Nanobody design against a Sulfolobaceae antibiotic biosynthesis monooxygenase

A methionine stands out on one helix of the target, an antibiotic biosynthesis monooxygenase from Sulfolobaceae, offering a flexible, nonpolar side chain directly beside a charged glutamate. All structures and outcomes described here are computational predictions, and none has been tested in an experiment.

Target sequence: MVSAIITYKVKSEKIKDFEEKAMAMIGLLRKNAKGLNDIKLYRNVEDFTEYIIYMEWENITELMEFPFYSYFKDIMEYGSKNVLIEKPKLRILG

Starting nanobody: QVQLVESGGGSVQAGGSLRLSCAASGVTDPILRMGWFRQAPGKQREFVAAINDMFEFIYYADSVKGRFTITRDNAKNTMYLQMDSLKPEDTAVYYCNARISSKGRPSEKYWGQGTQVTVSS

Here is the predicted structure of the unmutated complex.
């Protein structure tokens, strides 16, 4: 069991776009990702441009591979260029 | 056309050090991840360490955390694995792996041919 978070900093004018794409991505992960046990989106109530996706995975190998599923490639590239202030940061919690 | 070539393997005594290299050539699209996997005789290939450009994060297997250090020289398209405090259970063939972007198509994984690491007690 591996827990991880991904921190996102979102351009203020792109908040709605980010939330729609994040929820679509979460839906695809829940449906298709091998070894995903839980996934949740959180927003910082003191800074509405900051989000965390929390995930629990069976093992680190499955966590490592999910960003490269074909159905996420274009979404992640678009997000990095057009929606986010900076590249997302991943941290392993345990 | 993409080729990954490992080097730096060999034999050492327990407690010793080795440094593996993986040079990537023929790369025209962004490298999204580079990593090391290993396979001991009679066992499945297992993850060792990786550098992931999407998240600016370095991953280590628990069994090597604190002993191995992965680094990357982007100018040379070369990844390194510094292996310190080596143990007999680190004995394996070590494989370099890269995941490389492909515009309009799924990213592709590439593997090197492997380099043997043998740790004697």
């Amino acid at each position: 069991m591996v827990s991880a978070i991904i921190t996102y900093k979102v351009k203020s004018e792109k908040i709605k776009d980010f939330e729609e794409k994040a929820m679509a991505m979460i839906g695809l992960l829940r449906k298709n990702a091998k070894g995903l046990n839980d996934i949740k989106l959180y927003r910082n109530v003191e800074d509405f441009t900051e989000y965390i996706i929390y995930m629990e995975w069976e093992n680190i190998t499955e966590l490592m591979e999910f960003p490269f599923y074909s159905y996420f490639k274009d979404i992640m590239e678009y997000g990095s260029k057009n929606v986010l202030i900076e590249k997302p940061k991943l941290r392993i919690l345990g | 056309q993409v080729q990954l070539v490992e080097s730096g393997g060999g034999s050492v005594q327990a407690g010793g050090s080795l440094r593996l290299s993986c040079a990537a050539s023929g790369v025209t699209d962004p490298i999204l991840r580079m990593g090391w996997f290993r396979q001991a005789p009679g066992k499945q290939r297992e993850f060792v360490a990786a550098i992931n450009d999407m998240f600016e994060f370095i991953y280590y297997a628990d069994s090597v955390k604190g002993r191995f250090t992965i680094t990357r020289d982007n100018a040379k398209n070369t990844m390194y694995l510094q292996m310190d405090s080596l143990k007999p259970e680190d004995t394996a063939v070590y494989y370099c792996n890269a995941r490389i972007s492909s515009k309009g198509r799924p990213s592709e994984k590439y593997w090197g041919q492997g380099t043997q690491v043998t740790v004697s007690s």

Numbering runs sequentially along each chain and follows no antibody scheme. Every mutation is in the nanobody, and each variant is compared with the parent sequence, meaning the best design up to that point. The first parent sequence is the starting nanobody, which cannot be placed on the target with confidence.

N52M, in CDR2, is predicted to improve binding greatly. The nanobody now takes up a defined position, with its M52 against target F68. Exchanging a polar amide for a longer, nonpolar side chain probably gives that aromatic ring a more suitable partner. The mutation is carried forward.

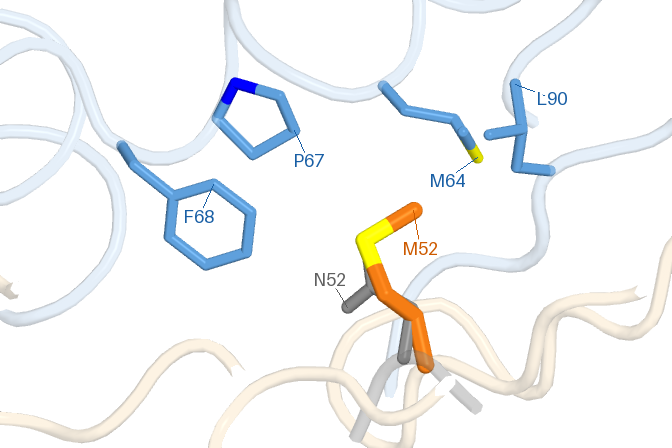
N52M, with the old side chain in gray, the new one in orange, and target M64, P67, F68 and L90 in blue. These views use one predicted model apiece and draw its polar contacts as dashes; only those that persist from model to model count as bonds in the text.

M54Q+E56D, also in CDR2, comes out ahead in the prediction. Binder M54 rests on target P67 and binder E56 on target K89, whereas both replacements only graze the surface. Binder F55 trades target F72 and K89 for M76, binder M52 reaches target M64, and the backbone of binder S102 hydrogen-bonds to target K73. The benefit may come from letting neighbors settle, though neither mutation is tested alone. Both join the parent sequence.

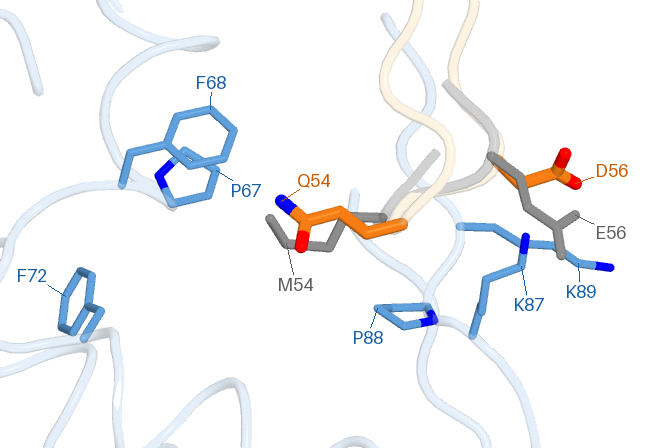
M54Q+E56D with target P67, F68, F72, K87, P88 and K89.

F57L is predicted to weaken binding. Leucine at this CDR2 position meets the same target residues as phenylalanine: M64, L90 and I92. Elsewhere, binder D56 gains a salt bridge to target K87, but contacts with target S70, K73 and M76 are lost. The smaller side chain may seat the nanobody differently, and F57 stays.

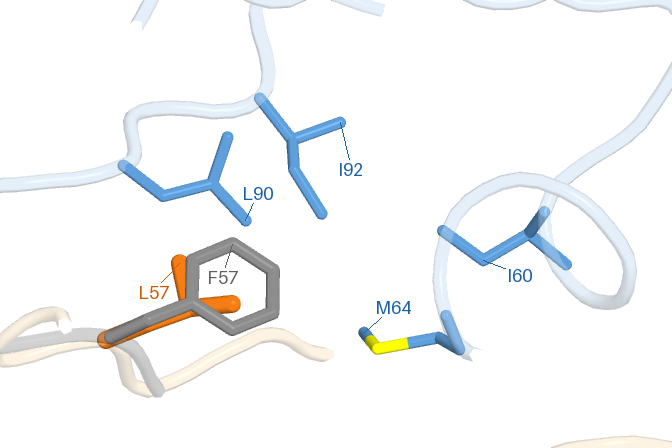
F57L with target I60, M64, L90 and I92.

L32V+F57L underperforms in silico. In CDR1, valine keeps the leucine's contact with target F68, but binder L57 now touches only L90 of its hydrophobic patch on the target. Binder F55 loses target M76 and its backbone hydrogen bond with target L90. New contacts with target P67 and K87 apparently do not compensate, and the pair is dropped.

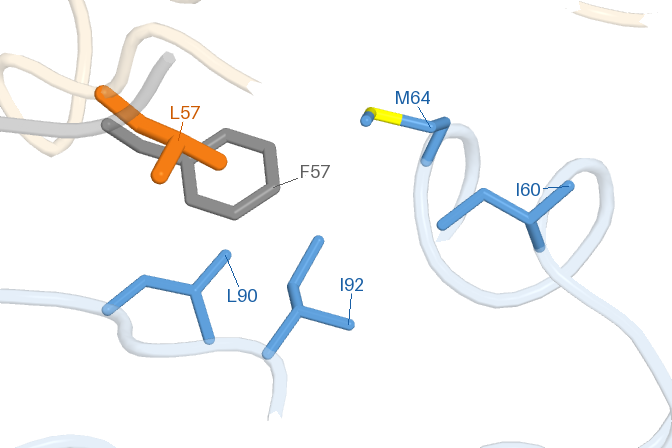
F57L, from L32V+F57L, with target I60, M64, L90 and I92.

With D56F, the nanobody is predicted to bind more weakly. The CDR2 aspartate only brushes the target, while phenylalanine lies against target K87 and K89. Added contact does not explain the decline, but an acidic side chain may suit these lysines better than an aromatic ring does. D56 is retained.

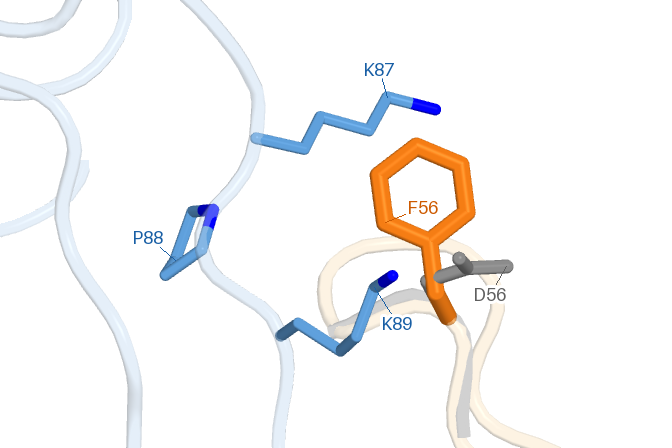
D56F with target K87, P88 and K89.

L32F+R33F+F55Y comes out behind in the prediction. Binder F32 adds target P67 to its contact with F68, and binder Y55 keeps the contacts of F55. In CDR1, replacing R33 removes a salt bridge to target E65, along with packing on target M64 and a hydrogen bond to its backbone. Either that loss or the new hydroxyl in nonpolar surroundings could be responsible. The parent sequence is unchanged.

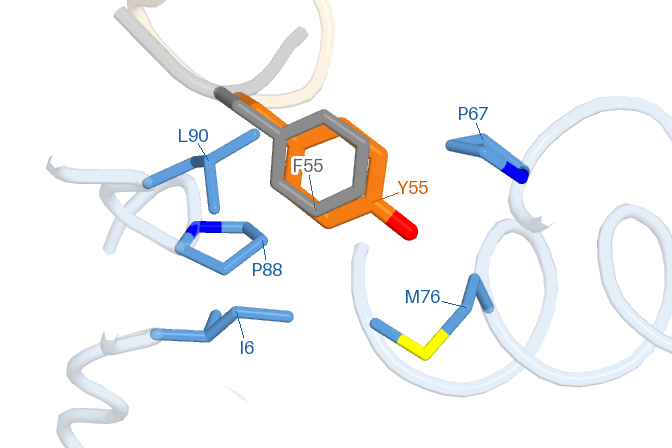
F55Y, from L32F+R33F+F55Y, with target I6, P67, M76, P88 and L90.

D53G is predicted to impair binding severely. Binder D53 hydrogen-bonds through its backbone to target K87, and with glycine there the nanobody has no reliable placement. Glycine could make the same bond, so the likelier cause is a CDR2 loop too flexible to hold its shape. The mutation is discarded.

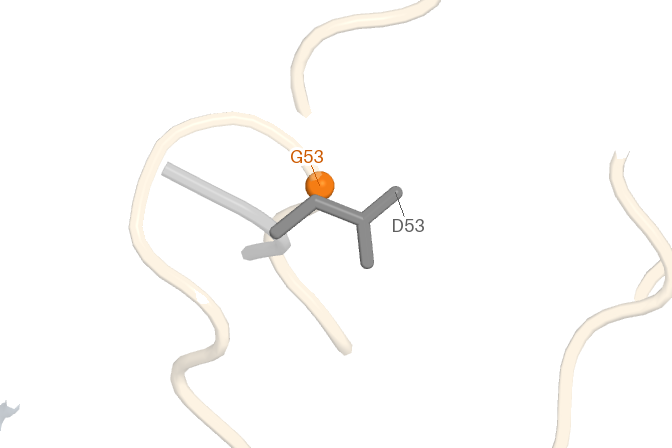
D53G, with no target residue near enough to be drawn.

R105Y, in CDR3, leaves predicted binding about the same. The arginine hardly reaches target K73, while tyrosine lies on target Y69 and S70. Binder F55 gains target F66, but binder M52 leaves target F68 and binder P106 leaves target S70. Gains and losses seem to cancel, and R105 stays.

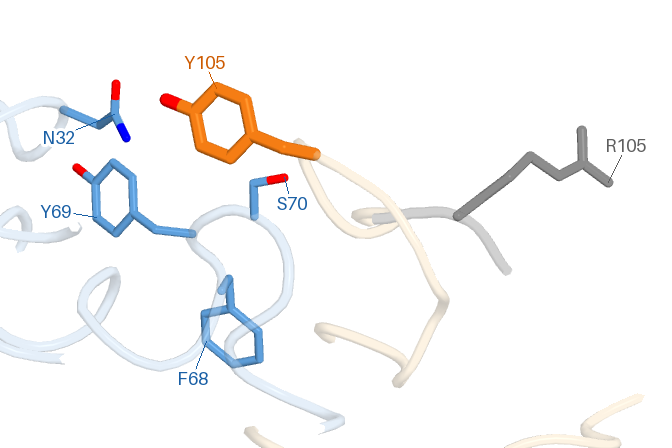
R105Y, with the old binder laid onto the new pose, beside target N32, F68, Y69 and S70.

A50D+F55L, both in CDR2, falls far behind in the prediction and is set aside. Binder position 50 still touches target M64, but now puts a charge against that nonpolar side chain. Binder L55 no longer reaches target I6 or M76. Target M64 also loses its hydrogen bond from binder R33 and its contact with binder F57. Burying a charge and underfilling a pocket are both plausible costs.

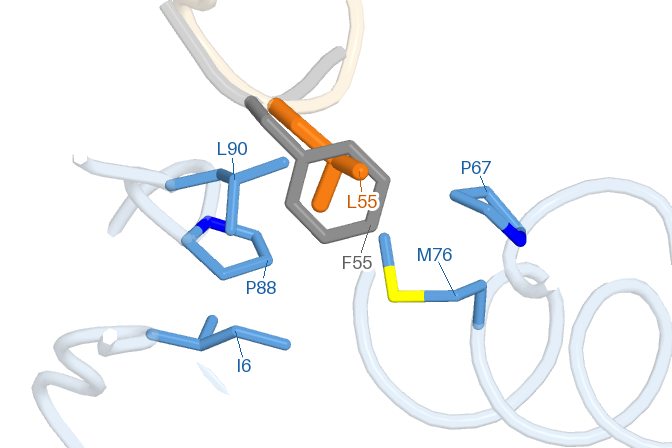
F55L, from A50D+F55L, with target I6, P67, M76, P88 and L90.

D53W is predicted to weaken binding greatly. The backbone hydrogen bond to target K87 survives, and binder D56 gains a salt bridge to that lysine. However, binder F55 loses target M76 and its backbone bond with target L90, while binder F57 leaves target M64. As with glycine, the inference is that aspartate supports the shape of the loop, and it is kept.

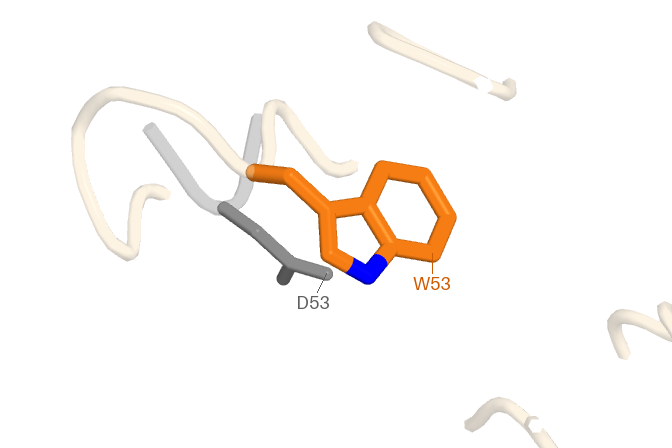
D53W, with no target residue close enough to appear.

L32F+R33F+F57G outperforms the parent sequence in silico. The nanobody shifts on the target: its position 32 moves from target F68 to Y69, its F33 only skims target M64, and its G57 makes no lasting contact. The framework gains contacts, with binder F37 against target E65 and the backbone of binder F47 hydrogen-bonded to target T61. Binder F55 gains target K89 while giving up P67 and the backbone bond with L90, and binder M52 leaves target F68.

The same CDR1 pair comes out behind when combined with F55Y, so the accompanying mutation matters. Removing the ring at position 57 may make room for the shift, but F57G is never tested alone. All three mutations are carried forward.

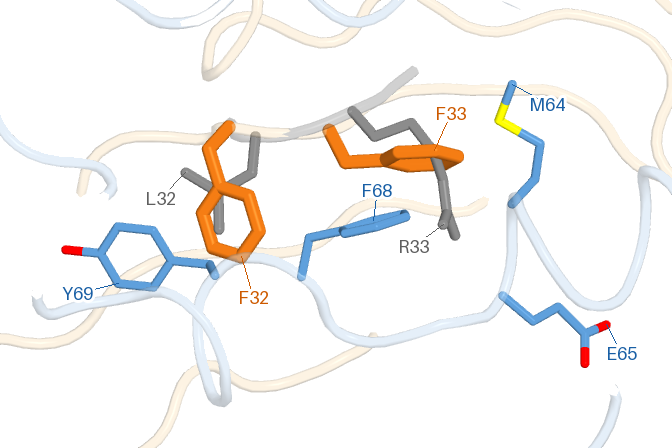
L32F and R33F, from L32F+R33F+F57G, with target M64, E65, F68 and Y69.

F32E is predicted to impair binding. The glutamate exchanges packing on target Y69 for a salt bridge to target K73, and binder R99 forms another with target E65. Meanwhile, binder S101 leaves target Y69, binder F37 leaves target E65, and R99 loses its bond to the backbone of target M64. Salt bridges compete with water and probably repay less than the lost packing, so F32 stays.

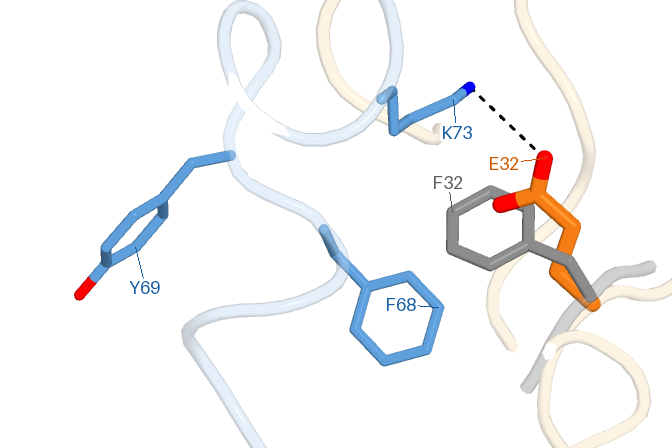
F32E with target F68, Y69 and K73.

D53E+F55L+R99W is predicted to bind more weakly. Binder E53 keeps the backbone bond to target K87, although the salt bridge that binder D56 makes to K87 in this parent sequence disappears. Binder L55 loses target I6, F68 and K89. In CDR3, W99 rests on target P67 in place of the arginine's contacts with M64 and E65. Leucine again seems too small at position 55, but the effects cannot be separated. None of these mutations is kept.

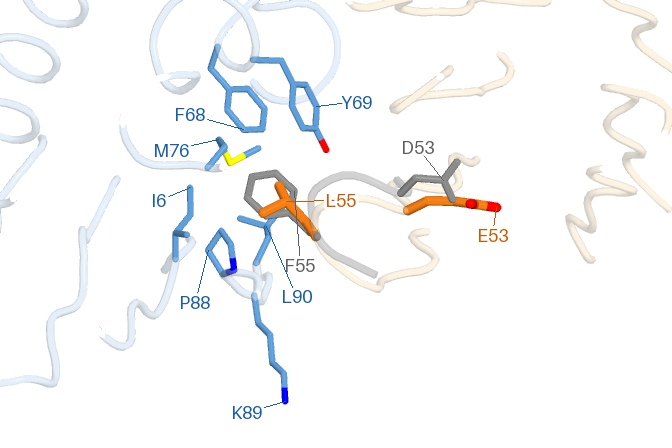
D53E and F55L, from D53E+F55L+R99W, with target I6, F68, Y69, M76, P88, K89 and L90.

R105G+S107A comes out about level in the prediction. Binder R105 has no stable contact to lose, and glycine only grazes target K73. Binder position 107 still hydrogen-bonds to target S70, now through its backbone. These CDR3 side chains appear to contribute little, and the parent sequence stands.

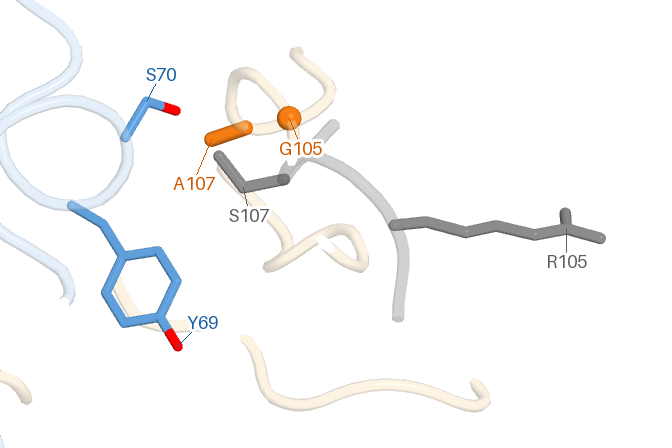
R105G+S107A with target Y69 and S70.

S107A alone makes no appreciable difference to predicted binding. A backbone hydrogen bond to target S70 again replaces the serine's bond, suggesting that the hydroxyl is dispensable. The mutation is not adopted.

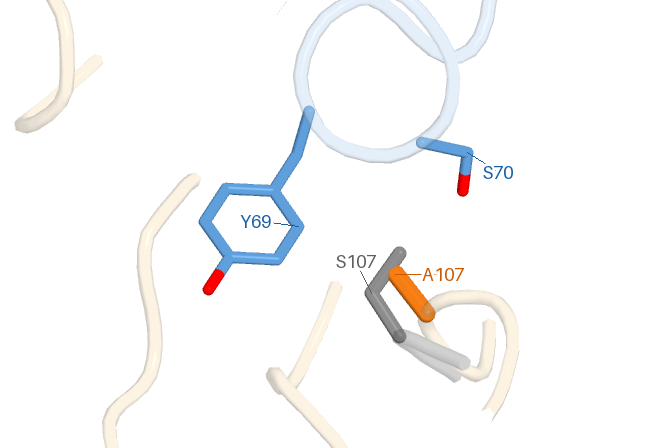
S107A with target Y69 and S70.

D53T+Y59G+S107T underperforms by a wide margin in silico and is dropped. The nanobody can no longer be placed with confidence. In the parent sequence, Y59 of CDR2 covers target M64, L90 and I92 and hydrogen-bonds to the L90 backbone, which glycine has no side chain to do. Yet changing binder D53 alone can be just as disruptive, so the loss cannot be assigned to Y59G.

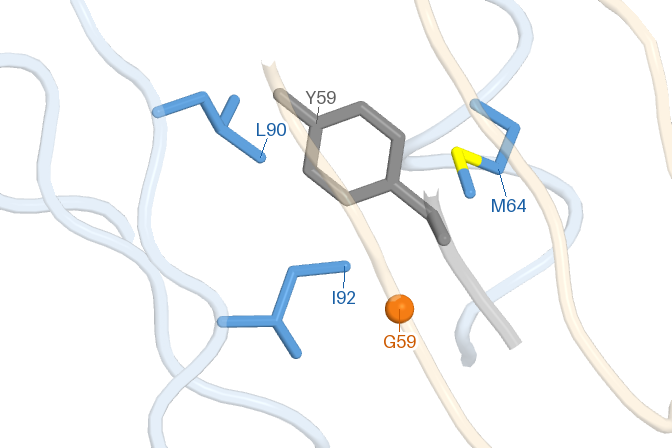
Y59G, from D53T+Y59G+S107T, with target M64, L90 and I92.

R99M is predicted to strengthen binding. The CDR3 arginine hydrogen-bonds to the backbone of target M64 and lies against E65. Methionine gives up that bond, keeps E65 and adds target P67. Binder F33 now settles on target M64, binder M52 regains target F68, and binder S107 adds a backbone bond to target S70. A slim, uncharged chain may fit this largely nonpolar surface better than arginine or the bulky tryptophan tried in combination. The mutation is kept.

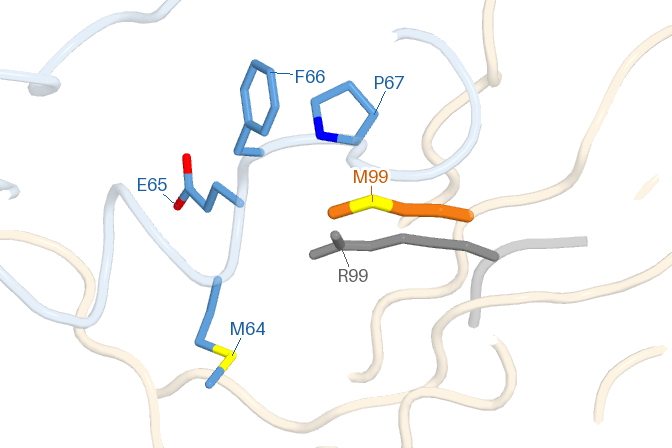
R99M with target M64, E65, F66 and P67.

The best design overall is L32F+R33F+N52M+M54Q+E56D+F57G+R99M. It has a confidently modelled interface and is predicted to bind far more tightly than the starting nanobody.

Final sequence: QVQLVESGGGSVQAGGSLRLSCAASGVTDPIFFMGWFRQAPGKQREFVAAIMDQFDGIYYADSVKGRFTITRDNAKNTMYLQMDSLKPEDTAVYYCNAMISSKGRPSEKYWGQGTQVTVSS

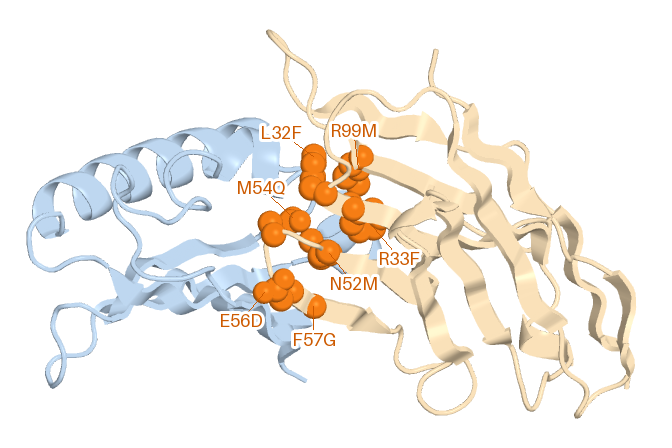
The whole final complex, with the target in pale blue, the binder in pale orange, and side chains that differ from the start as orange spheres.

Against this target, the predictions favor nonpolar cover over M64, P67 and F68 and the strand residues L90 and I92. Binder methionines at 52 and 99 have the clearest support, since each helps as a single mutation. Binder F55 fills the pocket lined by target I6, M76 and P88, binder F32 rests on target Y69, and binder F33, F37, F47 and Y59 surround target M64. Polar partners complete the modelled interface, with binder R45 and D56 forming salt bridges to target E65 and K87, respectively.

The predictions also favor keeping binder D53, since every variant that replaces it falls behind. They argue against glutamate at binder position 32, phenylalanine at 56 and leucine at 57, and, from combined mutations only, against aspartate at 50, leucine or tyrosine at 55 and glycine at 59. Glycine at 57 is supported only alongside F32 and F33, while the side chains at 105 and 107 appear to leave room for change.